# Side-chain replacements in a minibinder against a (2Fe-2S) ferredoxin domain-containing protein

The target was a (2Fe-2S) ferredoxin domain-containing protein from a Pyrinomonadaceae bacterium.

Target sequence: MSRMKKLAAHVLVCTHKTCQEQGAKKSLKELKRALKECVPEGELVLISKVKCLDQCGRGPVVAVYPAGVWYGKVDEVGARAIVKEHLCAGRVARELKILRELKTNEGA

Starting binder: GEEEEEEEEDDNYIVIVVDEDPEEFIAKVAKSAKSPEERYLAMLALAAHYMQQGDHEKGEEIHEKVFSS

Here is the predicted structure of the unmutated complex.
């Protein structure tokens, strides 16, 4: 099989020192662990470690594109939910704290 | 021992560390992105540069181009 894979999503994880003090390193580790278990065949997720997403104090912050959903206070449970529900099942994890969302489904 | 994993690759994901200076990154991409795969990764990395600079509109425009084509 070709090693060609499609980029299915872009996940931005804030690793600024304030977010790291709020547990971003543990949340990132859990994101990676969960991604090993369920990413659809032939797909690939890009994770970018960024220094700031302008949400300091509401971390750990994880933003997912193309959906444009920004999750806040993402602990290990939240990281697993993002992977299983959003990245693998295609459903925004709305039980989590959502800080920002692109305008795609505004009330219907 | 805490060894920093700056960048990492797995079968299901790639982890990159986004630099603070998008101008230096843009110049690098302009010189080196020769394949479609490199172009898409470079575009997403550039989007991440804009996002961390607070220019969310530019970053999201890039995301739209990458994921809508």
């Amino acid at each position: 099989m070709s090693r060609m894979k499609k980029l299915a999503a872009h996940v931005l994880v804030c690793t600024h020192k304030t977010c790291q003090e709020q547990g971003a390193k543990k949340s990132l580790k859990e994101l990676k662990r969960a991604l090993k278990e369920c990413v659809p065949e032939g797909e690939l997720v890009l994770i970018s470690k960024v220094k700031c997403l302008d949400q300091c104090g509401r971390g750990p912050v994880v933003a997912v594109y193309p959906a444009g959903v920004w999750y806040g206070k993402v602990d290990e449970v939240g990281a697993r939910a993002i992977v299983k529900e959003h990245l693998c099942a295609g459903r925004v994890a709305r039980e989590l704290k959502i800080l920002r969302e692109l305008k795609t489904n505004e009330g219907a | 021992g805490e060894e920093e994993e700056e960048e990492e690759e797995d079968d299901n994901y790639i982890v990159i560390v986004v630099d603070e200076d998008p101008e230096e990154f843009i110049a690098k991409v302009a010189k080196s992105a020769k394949s479609p795969e490199e172009r898409y990764l470079a575009m997403l990395a550039l989007a991440a540069h804009y996002m961390q600079q607070g220019d969310h509109e530019k970053g999201e425009e890039i995301h739209e181009k990458v994921f809508s084509s």

All structures and binding outcomes here came from computation rather than experiment.

## 1. Binder positions 41 and 60

The first candidate had methionine in place of Leu41 and glutamine in place of Glu60. Leu41 had touched target Leu7 and Leu46, while Glu60 had hydrogen-bonded to target Tyr65, touched Leu102 and formed a salt bridge with Arg100. Predicted binding was about the same, so the starting design remained the parent. Met41 kept target Leu46 and Gln60 only grazed Leu102, suggesting that the glutamate's polar contacts were dispensable here.

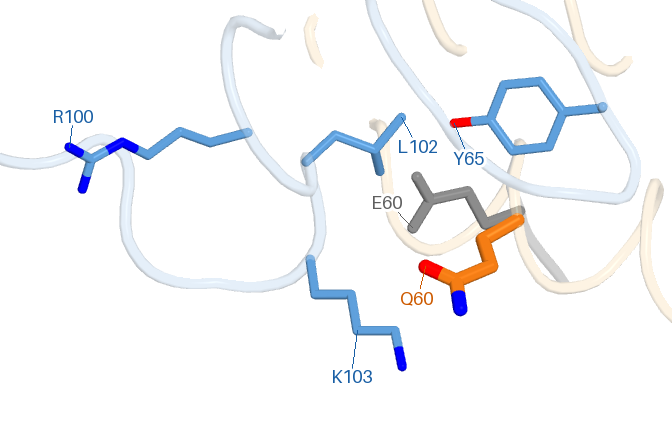
Glutamine (orange) in place of Glu60 (gray), with target Tyr65, Arg100 and Leu102 (blue). Dashes in these pictures mark polar contacts in a single prediction; some don't hold up in repeat predictions, and the text doesn't count them.

## 2. Binder positions 8 and 60

Lysine went in place of Glu8 and arginine in place of Glu60, the salt-bridge partners of target Lys32 and Arg100, respectively. The pair was predicted to weaken binding and was dropped. Both bridges disappeared, although Arg60 touched target Leu102. Positive charges probably suited these basic surroundings poorly.

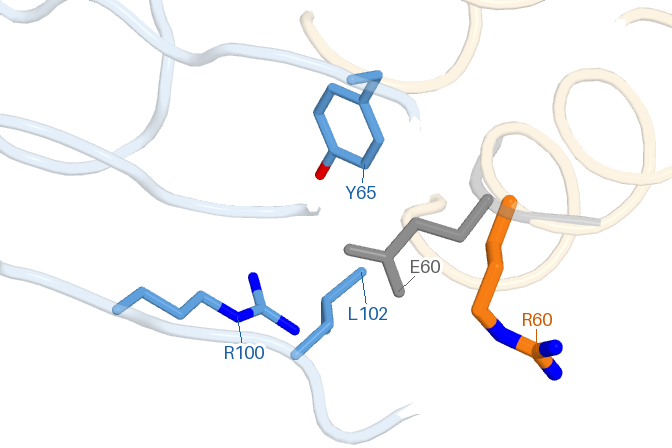
Arginine in place of Glu60, with target Tyr65, Arg100 and Leu102.

## 3. Binder positions 10 and 11

This candidate had glycine in place of Asp10, which had touched target Lys36, and glutamate in place of Asp11, whose backbone had hydrogen-bonded to target Lys5. Little change in binding was expected, and the parent stayed. Gly10 made no steady contact, while Glu11 kept the bond, which needs no particular side chain.

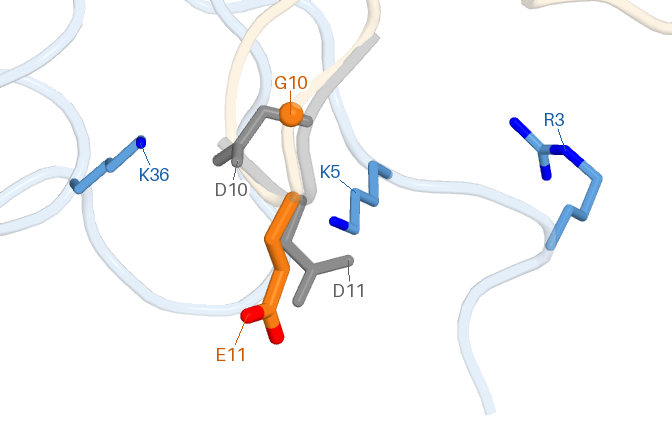
Glycine and glutamate in place of Asp10 and Asp11, with target Lys5 and Lys36.

## 4. Binder positions 30 and 51

Methionine went in place of Ala30, which had no steady contact, and leucine in place of Met51, which had rested against target Leu12, Tyr65 and Trp70. Predicted binding hardly moved, and neither was kept. Met30 stayed off the interface. Leu51 lost target Trp70 but retained Leu12 and Tyr65, apparently enough for this hydrophobic patch.

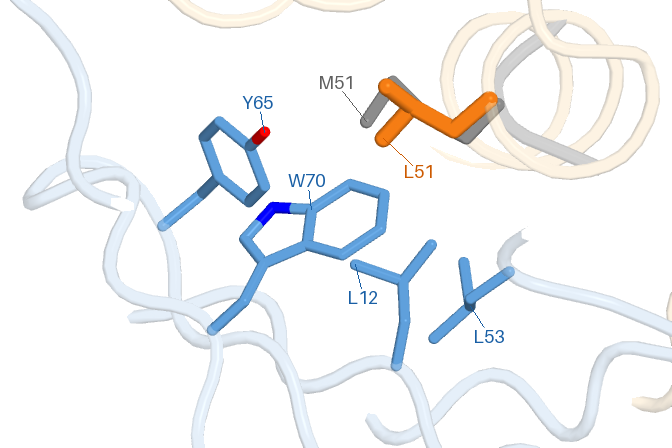
Leucine in place of Met51, with target Leu12, Tyr65 and Trp70.

## 5. Binder positions 5 and 40

The replacements were proline in place of loop residue Glu5 and aspartate in place of Tyr40 in helix 2. The originals had only brushed target Lys49 and Leu7, respectively. This candidate was predicted to strengthen binding and became the parent. Pro5 made no steady contact and Asp40 remained marginal, so the contacts did not explain the gain.

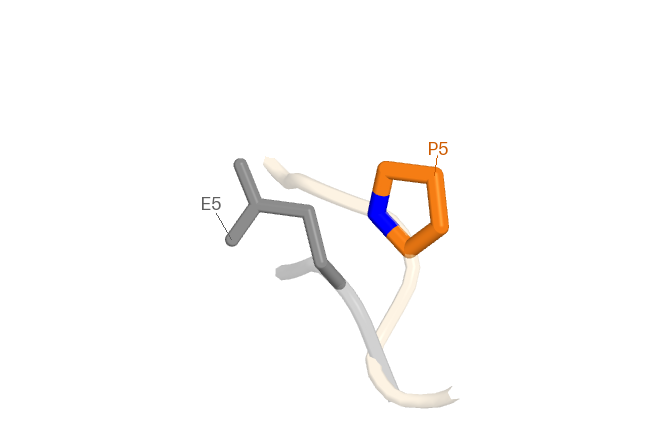
Proline in place of Glu5, with no target residue close enough to draw.

## 6. Binder positions 40, 51 and 56

Phenylalanine went in place of Asp40, tyrosine in place of Met51 and glutamate in place of His56. Asp40 had grazed target Leu7, Met51 had covered the hydrophobic patch, and His56 had touched target Asp54 and Trp70. Predicted binding was far weaker, and the parent stood. Phe40 reached target Met4 and Leu7, and Glu56 paired with target Arg100, but Tyr51 kept only target Tyr65. Binder Asp11 and Asn12 also lost hydrogen bonds, suggesting a shifted fit.

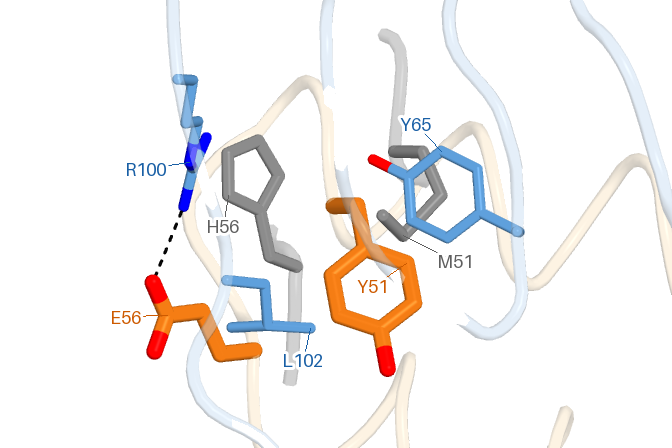
Tyrosine and glutamate in place of Met51 and His56, with target Tyr65 and Arg100 and the parent overlaid on the new pose.

## 7. Binder positions 51 and 63

Leucine again went in place of Met51 on the hydrophobic patch, now with threonine in place of His63, which had hydrogen-bonded to target His10 and touched Tyr65. The pair was predicted to stabilize the complex and was carried forward. Leu51 met target Leu12 and Tyr65, Thr63 met target Tyr65 and Pro66, and binder Ala48 gained target Leu12. Since Leu51 had appeared neutral in candidate 4, the smaller Thr63 was the likelier contributor, perhaps letting the helices settle closer.

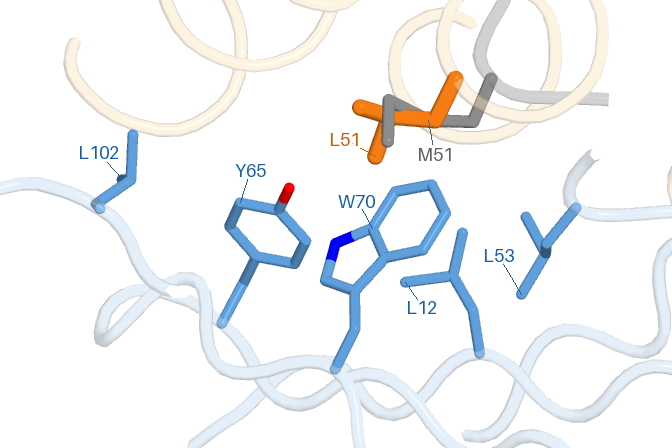
Leucine in place of Met51, with target Leu12, Tyr65 and Trp70.

## 8. Binder positions 6 and 20

Aspartate went in place of Glu6, whose backbone had bonded to target Lys49, and serine in place of Glu20, which had brushed target Lys51. Predicted binding was comparable, leaving the parent unchanged. Ser20 stayed peripheral, and Asp6 exchanged the backbone bond for a salt bridge, possibly an even trade.

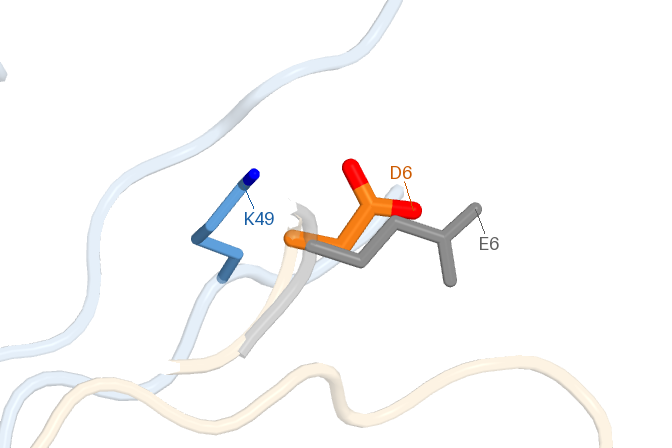
Aspartate in place of Glu6, with target Lys49.

## 9. Binder positions 12 and 14

This candidate had tryptophan in place of Asn12, which had nestled against target Leu35, Lys36 and Val39, and tyrosine in place of Ile14, a strand residue against target Leu44 and Leu46. It was expected to hurt binding greatly and was discarded. Their backbone hydrogen bonds survived, but Trp12 lost target Leu35 and Tyr14 lost target Leu46. The rings may have been too bulky beside the paired strands.

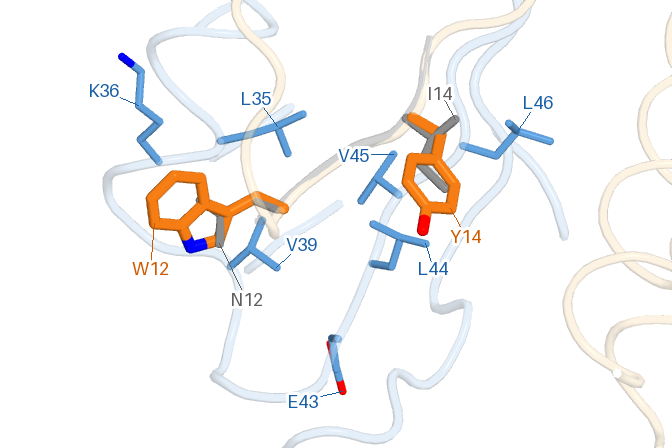
Tryptophan and tyrosine in place of Asn12 and Ile14, with target Leu35, Val39, Leu44 and Leu46.

## 10. Binder positions 8, 41 and 67

Alanine went in place of Glu8, phenylalanine in place of Leu41 and lysine in place of Phe67. Glu8 had paired with target Lys32, Leu41 had touched target Leu7 and Leu46, and Phe67 had covered target Leu7 through His10 and Pro66. Predicted binding fell sharply, and none was kept. Ala8 and Phe41 made no steady contact, while Lys67 held only target Leu7, hydrogen-bonding to its backbone. Lost hydrophobic packing and salt bridges were both plausible causes.

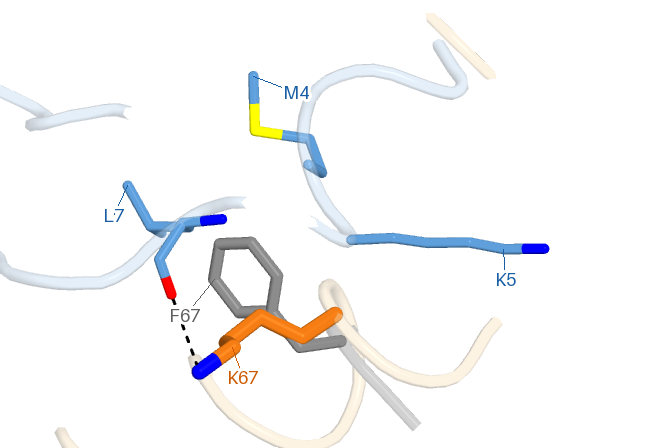
Lysine in place of Phe67, with target Met4, Lys5 and Leu7 and the parent overlaid on the new pose.

## 11. Binder positions 18, 37 and 48

The replacements were serine in place of Val18, glutamine in place of Glu37 and lysine in place of Ala48. Val18 had touched target Ser48 and paired with the Lys49 backbone, Glu37 had grazed target Arg3, and Ala48 had met target Leu12. The set was predicted to destabilize the complex severely and was dropped. Ser18 disengaged, Gln37 brushed target Leu44, and Lys48 lay against target Leu12, Ser48 and Val50. Shortened strand pairing or a charge amid hydrophobic residues could have been responsible.

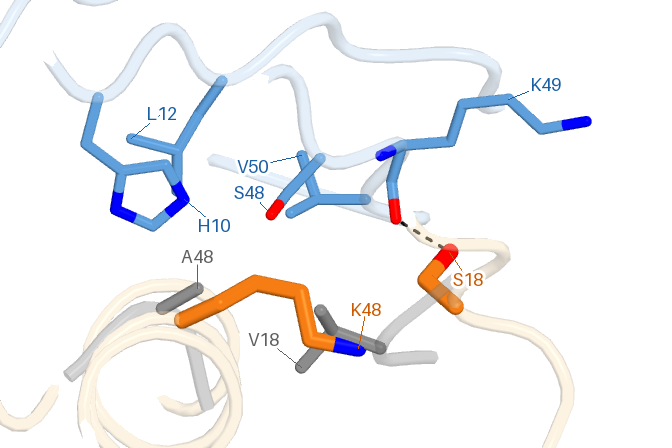
Serine and lysine in place of Val18 and Ala48, with target Leu12, Ser48, Lys49 and Val50.

## 12. Binder positions 2, 8 and 48

Lysine went in place of Glu2, aspartate in place of Glu8 and phenylalanine in place of Ala48. On the target, the originals had respectively grazed Lys25, paired with Lys32 and touched Leu12. Predicted binding was much weaker, so the parent stayed. Lys2 made no steady contact, Asp8 kept the bridge, and Phe48 reached target Leu12, Leu53 and Tyr65. However, binder Asp10 lost its salt bridge and Asn12 rearranged, hinting that added bulk disturbed the fit elsewhere.

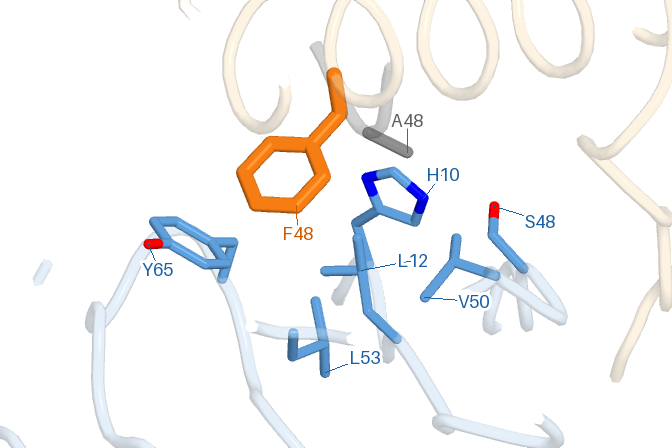
Phenylalanine in place of Ala48, with target Leu12, Leu53 and Tyr65.

## 13. Binder positions 19, 31 and 49

This candidate had tyrosine in place of Asp19, arginine in place of Lys31 and alanine in place of His49. Only Asp19, just beyond the strand, had even brushed the target, at Lys51. The set was expected to help binding and became the parent. Tyr19 lay against target Val50 and Lys51, hydrogen-bonding to Thr15 and, through its backbone, to Lys51. Arg31 and Ala49 made no steady contact, so Tyr19 was the likeliest contributor, though it was never tested alone.

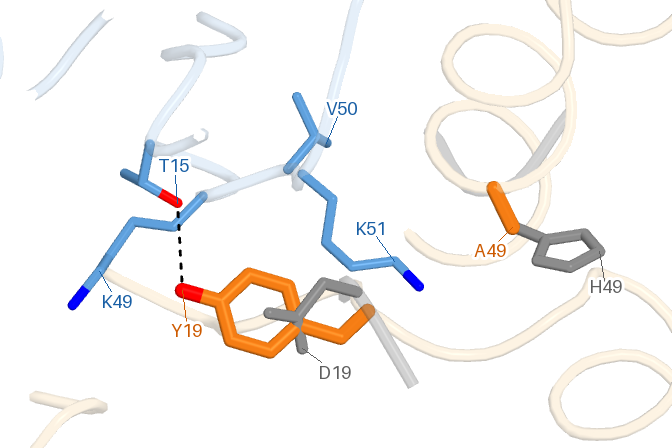
Tyrosine and alanine in place of Asp19 and His49, with target Thr15, Val50 and Lys51.

## 14. Binder positions 9, 63 and 67

Tyrosine went in place of Glu9, leucine in place of Thr63 and valine in place of Phe67. Glu9 had lacked steady contacts, Thr63 had touched target Tyr65, and Phe67 had spanned target Leu7 through His10 and Pro66. The candidate was predicted to weaken binding greatly and was discarded. Tyr9 stayed free and Leu63 added target His10, but Val67 kept only target Leu7 and Pro66. Valine was perhaps too small, or leucine too large, to seat helix 3.

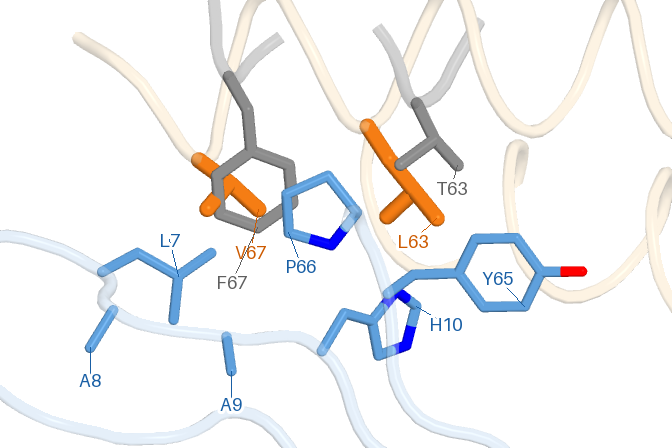
Leucine and valine in place of Thr63 and Phe67, with target Leu7, His10, Tyr65 and Pro66.

## 15. Binder positions 12 and 60

Alanine went in place of Asn12, which had touched target Leu35, Lys36 and Val39 and paired with the Val45 backbone. Aspartate went in place of Glu60, partner to target Tyr65, Arg100 and Leu102. Far weaker binding was predicted, and the parent stood. Ala12 made only glancing contacts, Asp60 lost the salt bridge, and binder Tyr19 lost its bond to target Thr15. Because candidate 1 had tolerated losing that bridge, suspicion fell more on Ala12.

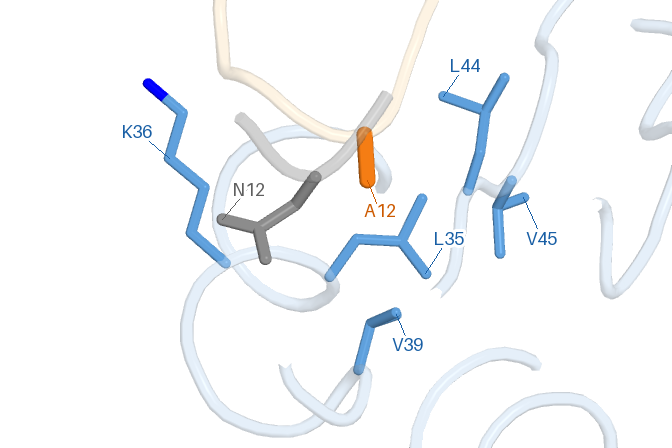
Alanine in place of Asn12, with target Leu35, Lys36, Val39 and Val45.

## 16. Binder positions 41 and 64

Isoleucine went in place of Leu41, which had touched target Leu46, and arginine in place of Glu64, which had no steady contact. Predicted binding was essentially unchanged, and neither was kept. Ile41 preserved the contact and Arg64 stayed free, consistent with tolerance for a similar aliphatic side chain at position 41.

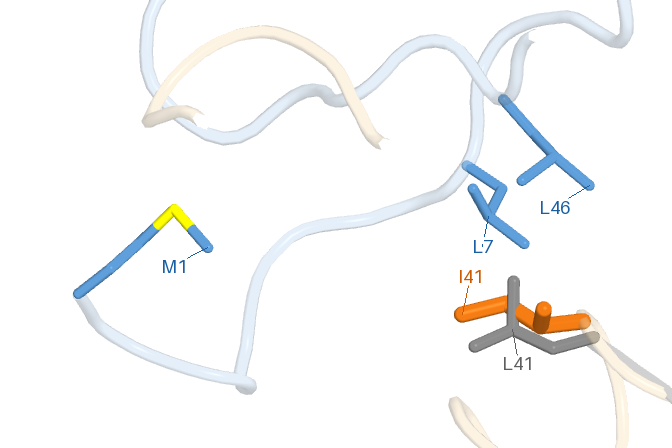
Isoleucine in place of Leu41, with target Met1, Leu7 and Leu46.

## Final design and target preferences

Candidate 13 was the best design, with a confidently modelled interface and far stronger predicted binding than the start. It carried Pro5, Tyr19, Arg31, Asp40, Ala49, Leu51 and Thr63.

Final binder: GEEEPEEEEDDNYIVIVVYEDPEEFIAKVARSAKSPEERDLAMLALAAAYLQQGDHEKGEEITEKVFSS

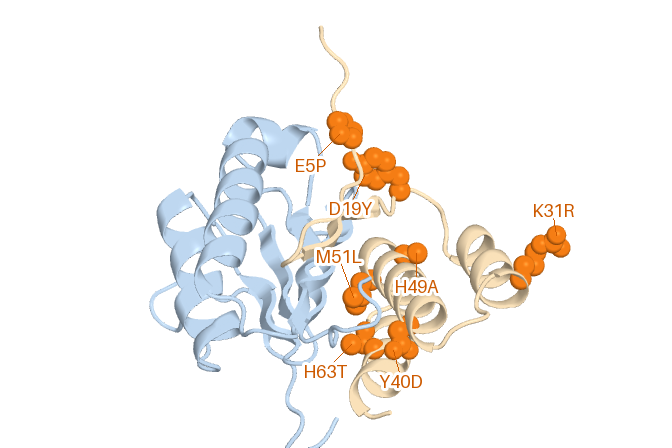
The final complex, with the target pale blue, the binder pale orange and replaced side chains as orange spheres.

The predictions favored a binder whose residues 12 to 18 paired with the backbone of target Val45 to Lys49. That segment had asparagine at 12, tyrosine at 13 and branched hydrophobic residues from 14 to 18, with Tyr19 extending the interface. Acidic binder residues at 8 and 10 complemented target Lys32 and Lys36.

On the binder's helices, the favored pattern was aliphatic side chains at 41, 44 and 51, small ones at 48 and 63, and phenylalanine at 67, with His56 and Glu60 meeting target Arg100.

The predictions disfavored candidates with positive charges at binder positions 8 and 60, aromatic rings at 12, 14, 41, 48 or 51, lysine at 48, smaller residues at 12 or 18, or no ring at 67. Because replacements always came in groups, these individual preferences remained inferences.